# Designing a minibinder for a DUF424 family protein from Infirmifilum

The target is a DUF424 family protein from Infirmifilum.

Target sequence: MRRIAVKVHTSGQYTLLAMCDEDLLGKEVNHGRVRVKFTEGFFGDNLLDPDSPELDAMLARADSITAFGRTCVERLARTFPSVSEAMIEVGGIPHVQIFKVPFE

Starting binder sequence: GHVVTRRGRFLIVIFKEFPADIFPYSEFEGTEEEYIEYAVRRSAEIREEAREIVREYLRENPQ

In silico complex, binder last:
Amino acid sequence: MRRIAVKVHTSGQYTLLAMCDEDLLGKEVNHGRVRVKFTEGFFGDNLLDPDSPELDAMLARADSITAFGRTCVERLARTFPSVSEAMIEVGGIPHVQIFKVPFE
Amino acid sequence: GHVVTRRGRFLIVIFKEFPADIFPYSEFEGTEEEYIEYAVRRSAEIREEAREIVREYLRENPQ
């Protein structure tokens, strides 16, 4: 129903997937003294359906994911169940930051 | 706090606090391109810090 903005950022072999709900683009929220801006430069202008196979591929390849918004967080909870326990709110917006750590 | 769970070959680490030092965008002195470079580098540093969390988790949960 609602779409999400996504953008992959890389540094060497490390990837960060930035995601936010479509309706957040261009907005700002405050969390204490910090002002979070939802820019196309960081979160992208590539809009995907949350159930898109392209998103599945991006989630599989990412080393970390930073996500804002109800649609993004609900989608991530389906792939990473611990999101439901660990999510927080930033300026009233659902947020999660996920790190994948390989072991052995 | 944090939450650690196992998914395949990875341990998934999610922190329960807003990491203001990762998202200082409104107080970042520089261009958006410079901020993005900082955010990616800082994210990589935090994943490396999370390796100690993972080592402790595996010590307490041997499999």

The structures and outcomes below are all computed predictions; none was measured in an assay.

## Helix 1 and the nearby loops

What happens when the starting binder takes four mutations together: phenylalanine 10 to leucine in strand 2, and tyrosine 35 to asparagine, isoleucine 36 to valine and arginine 47 to lysine in helix 1?

Result: The set is predicted to be neutral, so the starting binder remains the best design so far. Leu10 keeps the target's Lys100 and Pro102 but loses Val101. Asn35 gives up Tyr35's contact with Phe42, and Val36 keeps only Phe42, without His9 and Gly41. Lys47 still forms a salt bridge with Asp63, and its side chain adds a hydrogen bond to the backbone of Lys100. Keeping the positive charge at 47 may help offset the smaller contacts elsewhere.

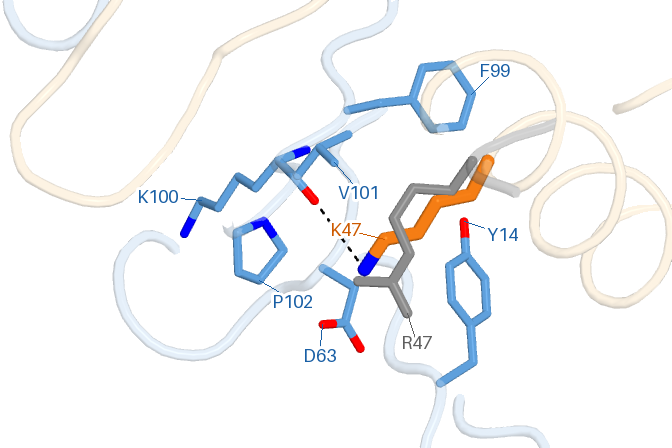
Arginine 47 to lysine, with the old side chain gray, the new one orange and the target's residues, including Tyr14, Asp63 and Phe99, blue. These views use one predicted model apiece and draw its polar contacts as dashes; the description keeps to bonds found in a majority of the models.

Does mutating isoleucine 22, in a binder loop, to tyrosine change the best design so far?

Result: This is computed as neutral and is not carried forward. Ile22 only grazes the target's Gln97, while Tyr22 rests fully against it. Elsewhere, the binder's Phe18 loses His31. One modest contact is exchanged for another, which may be why little changes.

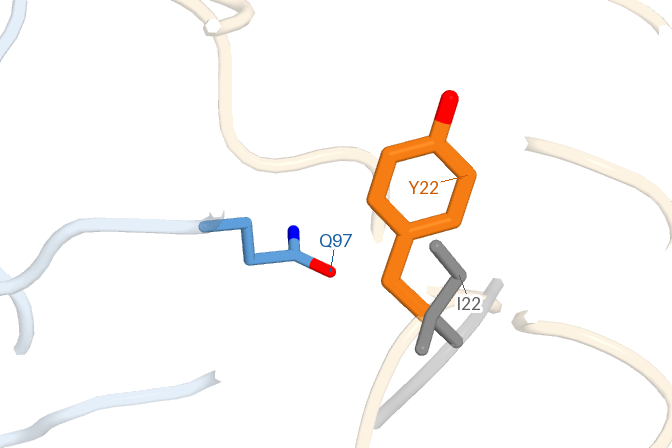
Isoleucine 22 to tyrosine, beside the target's Gln97.

The binder's loop residue 18 is a phenylalanine. What does leucine do there?

Result: The calculation neither favors nor disfavors it, and the best design so far keeps Phe18. The phenylalanine reaches the target's His31, Val34, Val36 and Val90; the leucine keeps only Val90. So large a loss of contacts might be expected to cost more, and the contacts don't explain why it doesn't.

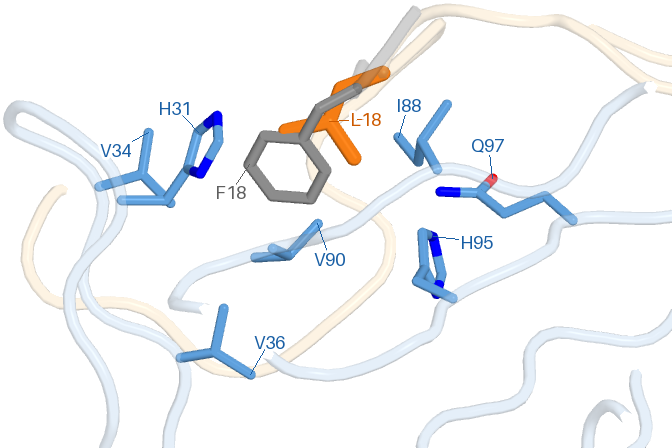
Phenylalanine 18 to leucine, near the target's His31, Val34, Val36 and Val90.

## The two strands and the end of helix 1

What if threonine 5 and arginine 9 both become tyrosine, valine 40 becomes threonine, and leucine 58 becomes phenylalanine?

Result: This variant is predicted to be neutral, and the best design so far stands. Tyr5 still touches the target's Ser82 but loses the hydrogen bond. Tyr9 loses the backbone pairing with Phe103. Thr40 keeps His9 and Ser11 and adds Thr10, while Phe58 stays against Phe103. The binder's Arg51 gains a hydrogen bond to the backbone of Pro102. Gains and losses may roughly cancel, but the set can't be separated.

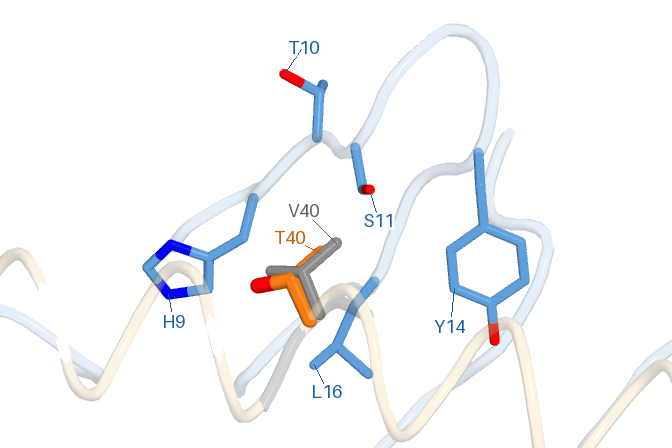
Valine 40 to threonine, near the target's His9, Thr10 and Ser11.

How does the best design so far respond to arginine 6 to glutamate, phenylalanine 18 to proline, phenylalanine 23 to arginine and arginine 47 to lysine?

Result: The modelled interface deteriorates, and none of the four is kept. Glu6 still touches the target's Phe103, and Lys47 keeps its salt bridge with Asp63. Pro18 is left with faint contacts to His31 and Ile88. Arg23 loses Thr66, Phe68 and His95 and now lies near Arg35. Placing one positive charge near another is a plausible part of the cost, though no single mutation is isolated.

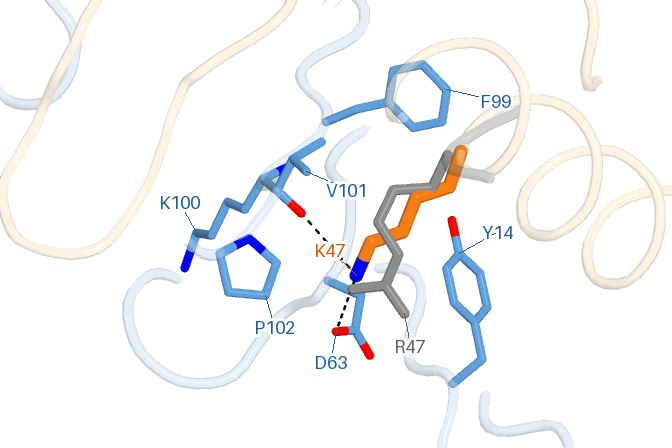
Arginine 47 to lysine, near the target's Tyr14, Asp63, Phe99 and Lys100.

What do isoleucine 12 to serine, in strand 2, and leucine 58 to phenylalanine, in helix 1, do together?

Result: The pair is predicted to be deleterious, so the best design so far keeps Ile12 and Leu58. Ile12 lies against the target's Phe80 and Lys100; Ser12 has only slight contacts there. Phe58 holds the same contact with Phe103 as leucine. Serine is smaller and more polar, so it probably covers Phe80 less well, though the two mutations aren't tested apart.

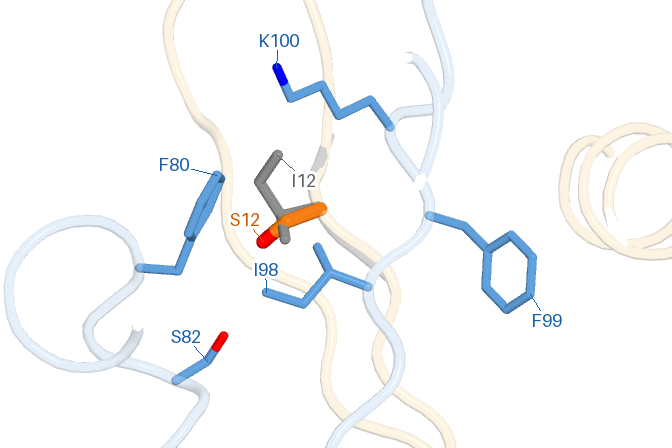
Isoleucine 12 to serine, near the target's Phe80, Ser82, Ile98 and Lys100.

What follows from valine 13 to methionine in strand 2 and alanine 50 to valine in helix 1?

Result: The calculation disfavors this variant, and it is dropped. Met13 keeps its backbone pairing with the target's Phe99, and Val50 still only skims Val101. The listed change is at the binder's Thr5, which loses its hydrogen bond and contact with Ser82. The contacts at the mutated positions don't explain the result.

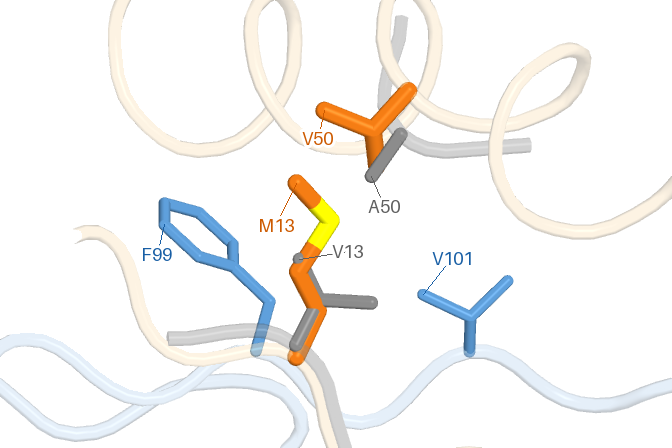
Valine 13 to methionine and alanine 50 to valine, near the target's Phe99 and Val101.

## The loop after strand 2 and the strand face

Two neighboring loop residues change: tyrosine 25 to arginine and serine 26 to glutamate. How does the interface fare?

Result: The prediction is neutral, leaving the best design so far unchanged. Arg25 trades the target's Lys37 and Thr39 for Val34. Glu26 loses serine's backbone pairing with Arg35 and comes only near Arg33. Attraction between glutamate and this positively charged part of the target may offset some of the loss.

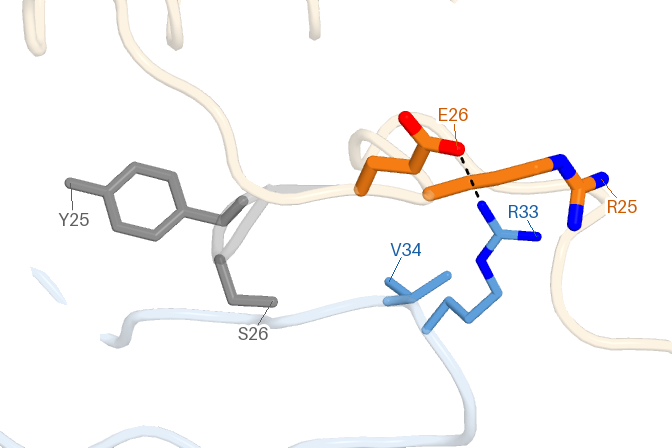
Tyrosine 25 to arginine and serine 26 to glutamate, near the target's Arg33 and Val34.

In strand 2, what does leucine 11 to phenylalanine do on its own?

Result: It is predicted to be beneficial, and this variant becomes the best design so far. Both side chains touch the target's Phe103, and the backbone pairing with Val101 is unchanged. Since the contacts are the same in kind, the likeliest reason is size and aromaticity: phenylalanine can cover more of Phe103.

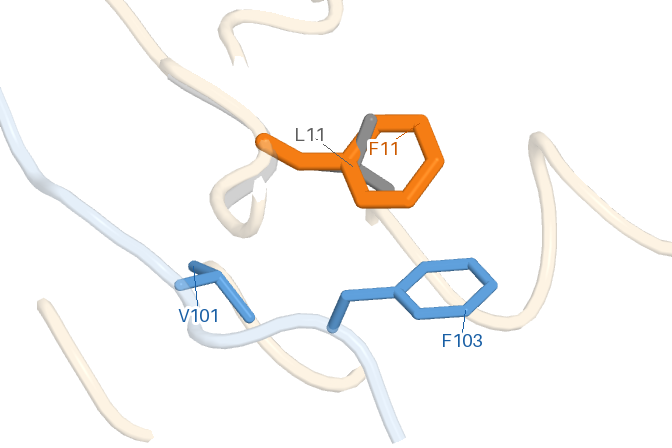
Leucine 11 to phenylalanine, near the target's Val101 and Phe103.

With Phe11 in place, can isoleucine 14 in the same strand become methionine?

Result: The change is computed as neutral and isn't carried forward. Met14 keeps the target's Ser82, Val83, Ala86 and Ile98 but loses Val96. The binder's Lys16 gains a salt bridge with Glu85. Both side chains are nonpolar and fairly large, which may be why the swap is tolerated.

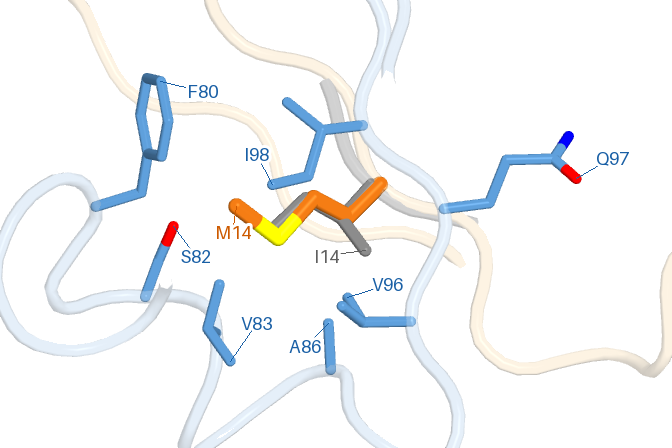
Isoleucine 14 to methionine, near the target's Ser82, Val83, Ala86, Val96 and Ile98.

Near the end of strand 1, what do arginine 7 to glutamine and arginine 9 to aspartate do together?

Result: The modelled interface improves, and both mutations join the best design so far. Gln7 keeps a side-chain hydrogen bond to the backbone of the target's Thr79, along with contact to Phe80. Asp9 loses arginine's backbone pairing with Phe103, while the binder's Arg55 gains a salt bridge with Glu104. These mixed changes don't clearly explain the gain, nor which mutation supplies it.

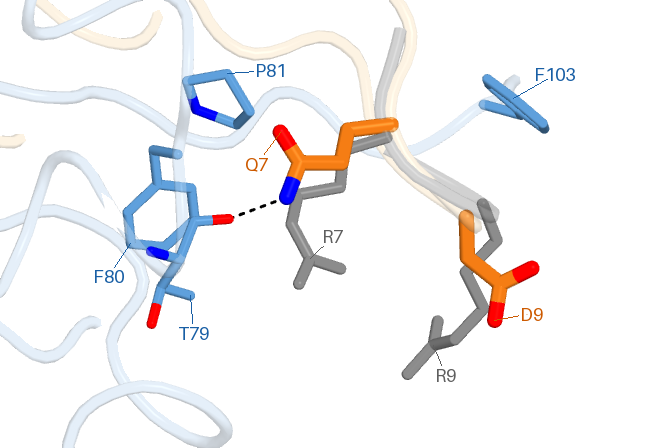
Arginine 7 to glutamine and arginine 9 to aspartate, near the target's Thr79, Phe80, Pro81 and Phe103.

## Loop residues 23 and 24, and the helix facing the strands

What happens when proline 24 becomes arginine and alanine 50 becomes glutamine?

Result: This variant is predicted to be strongly deleterious, and neither mutation is kept. Arg24 loses proline's contacts with the target's Phe42 and Phe43. Gln50 actually gains contact with Phe99 and Val101, where alanine only brushed them. A larger, polar side chain probably suits those nonpolar neighbors poorly, but the loss at 24 may contribute too.

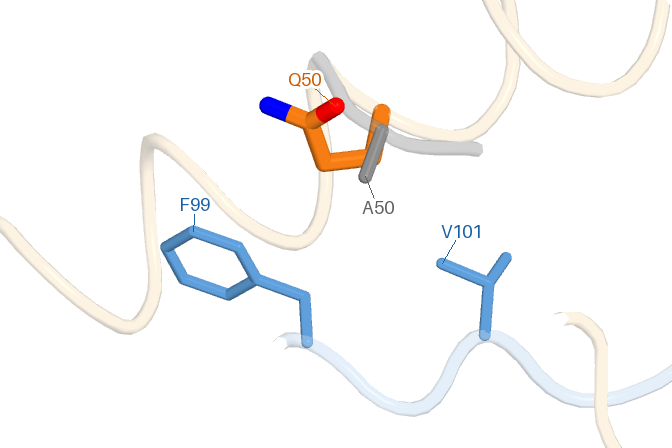
Alanine 50 to glutamine, near the target's Phe99 and Val101.

How does the best design so far take phenylalanine 23 to tyrosine, glutamate 32 to threonine, arginine 47 to lysine and arginine 51 to histidine?

Result: The calculation disfavors the set, which is abandoned. Tyr23 swaps the target's Phe68 for Phe42 and Thr66, and hydrogen-bonds to Thr66 and Gln97. Lys47 keeps its salt bridge with Asp63, and His51 keeps Val101. Thr32, however, loses glutamate's hydrogen bond to Thr39. That is the clearest loss at a mutated position, so it may matter, though the four aren't separated.

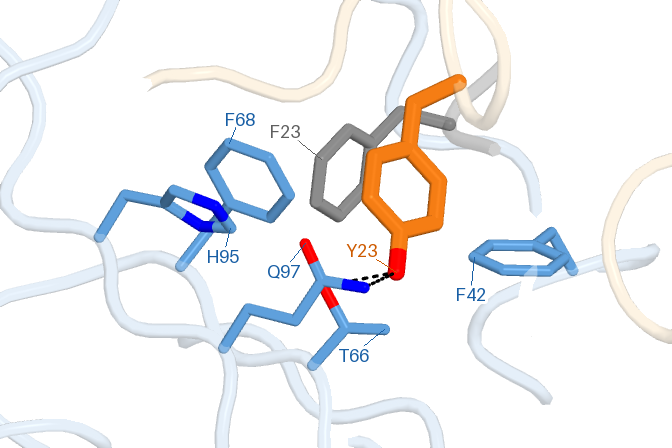
Phenylalanine 23 to tyrosine, near the target's Phe42, Thr66, Phe68 and Gln97.

What if phenylalanine 11 returns to leucine while alanine 44, in helix 1, becomes threonine?

Result: The pair is predicted to be deleterious, and the best design so far keeps Phe11 and Ala44. Leu11 still touches the target's Phe103, and Thr44 still touches Tyr14. Elsewhere, the binder's Arg55 loses its salt bridge with Glu104. The result fits a preference for the larger aromatic at 11, but threonine 44 may share the cost.

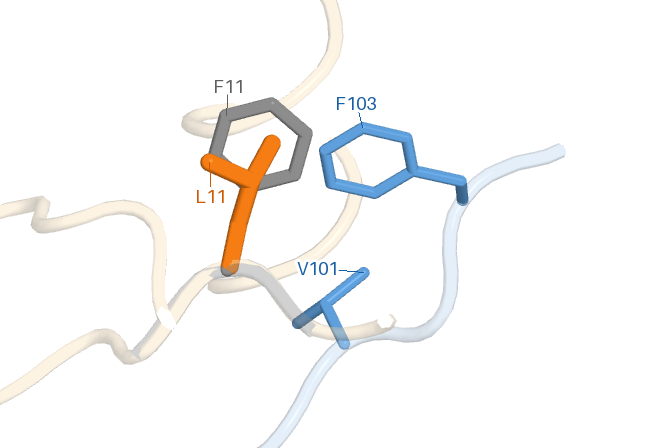
Phenylalanine 11 to leucine, near the target's Val101 and Phe103.

Does proline 24 to asparagine, alone, change the outlook?

Result: It is neutral by prediction, and proline stays for now. Asn24 leaves the target's Phe42 and Phe43 and settles against Val34. Finding a replacement contact may be what makes the swap tolerable.

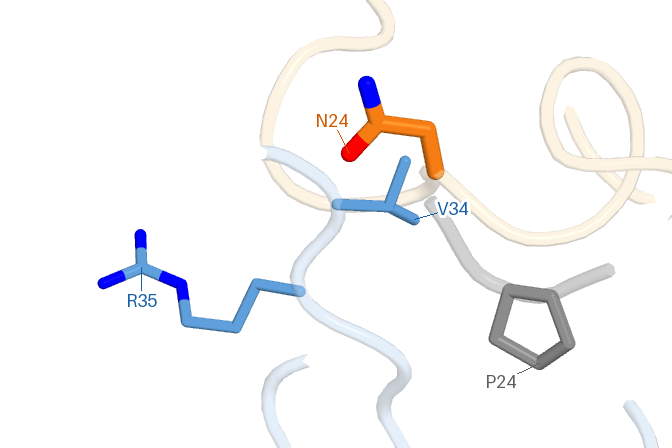
Proline 24 to asparagine, near the target's Val34 and Arg35.

## Strand 2 and the middle of helix 1

Four mutations come together: phenylalanine 10 to leucine, phenylalanine 15 to isoleucine, alanine 50 to glutamate and arginine 55 to glutamine. What is their effect?

Result: The modelled interface deteriorates greatly, and all four are rejected. Leu10 loses the target's Val101, and Gln55 loses the salt bridge with Glu104. Ile15 keeps Phe99 and gains a backbone pairing with Gln97. Glu50 lies against Phe99, where a negative charge is probably a poor match for a nonpolar ring. The share of each mutation remains unknown.

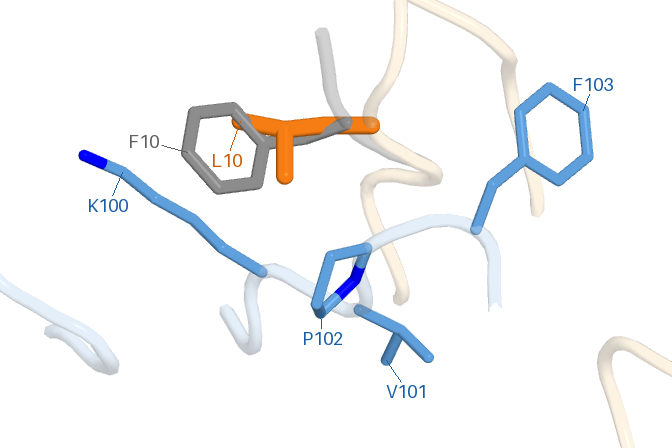
Phenylalanine 10 to leucine, near the target's Lys100, Val101, Pro102 and Phe103.

What do proline 24 to asparagine, serine 26 to aspartate, alanine 44 to leucine and arginine 47 to phenylalanine do as a set?

Result: The set is predicted to be beneficial and becomes the best design so far. Asn24 again moves to the target's Val34. Asp26 forms salt bridges with Arg35 and Lys37, and Leu44 stays against Tyr14. Phe47 gives up arginine's salt bridge with Asp63, but keeps Tyr14 and Phe99 and adds Val101. Opposite charges at 26 and a nonpolar ring at 47 both look well matched. Asparagine 24 alone was neutral, but the other three aren't separated.

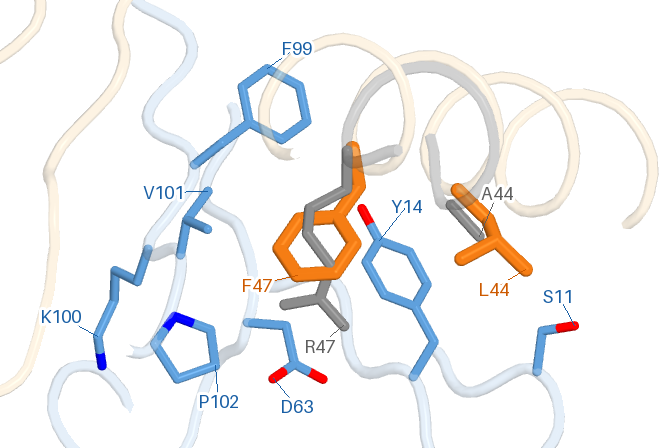
Arginine 47 to phenylalanine and alanine 44 to leucine, near the target's Tyr14, Asp63, Phe99 and Val101.

Can helix 1 also take isoleucine 46 to tyrosine and alanine 50 to valine?

Result: This variant is computed as neutral, so the best design so far stays as it is. Tyr46 and Val50 both remain against the target's Phe99. The binder's Phe15 gains a backbone pairing with Gln97, while Phe47 loses Val101. These small shifts in both directions fit an unchanged outcome.

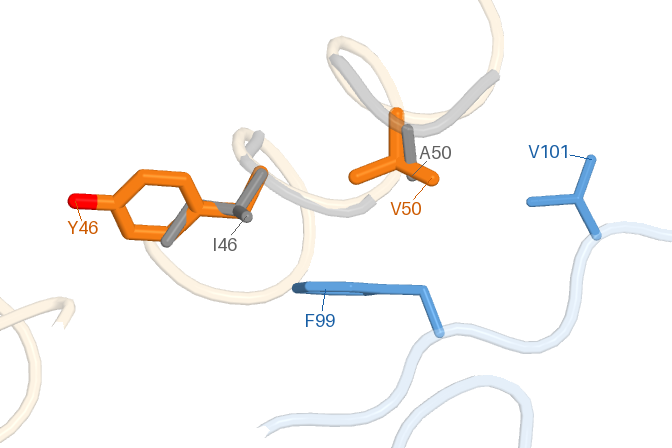
Alanine 50 to valine and isoleucine 46 to tyrosine, near the target's Phe99 and Val101.

The overall best is therefore the variant with Asn24, Asp26, Leu44 and Phe47, which also carries Gln7, Asp9 and Phe11. It is predicted to be far better than the starting binder.

Final binder sequence: GHVVTRQGDFFIVIFKEFPADIFNYDEFEGTEEEYIEYAVRRSLEIFEEAREIVREYLRENPQ

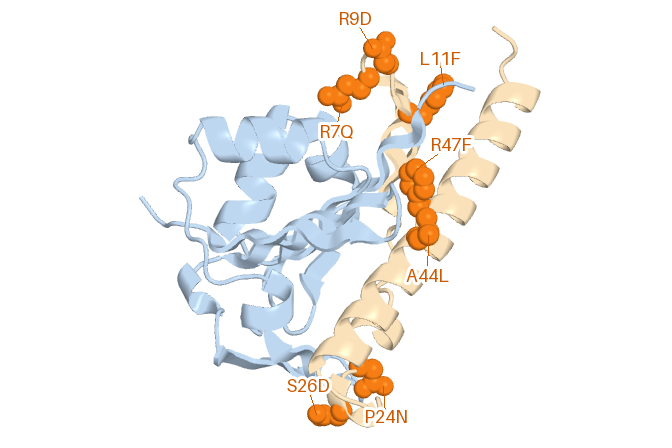
The whole final complex, with the target pale blue, the binder pale orange and the side chains that differ from the start shown as orange spheres.

## What this target wants from a binder

The predictions favor a binder whose strand 2 pairs with the target's strand around Phe99 and Val101 while helix 1 covers the neighboring nonpolar surface.

Position 11 has the clearest lesson: phenylalanine against Phe103 is favored over leucine, a result seen alone and consistent with the paired reversal. Position 12 appears to need a nonpolar side chain against Phe80, as serine came with a loss. Position 14 accepts isoleucine or methionine.

On helix 1, position 47 can use a positive charge toward Asp63, but the best design has phenylalanine there, against Tyr14, Phe99 and Val101. Position 50 seems to want something small and nonpolar. Glutamine and glutamate both appeared in strongly disfavored sets, while valine gave mixed results in pairs. Glutamate 32, which hydrogen-bonds to Thr39, looks worth keeping.

In the loops, an acidic residue at 26 suits the target's Arg35 and Lys37, and position 24 tolerates proline or asparagine. Avoid arginine at 23, close to Arg35, and polar or charged side chains at 50, against Phe99. Most of these cautions come from combined mutations, so they are best treated as leads to test singly.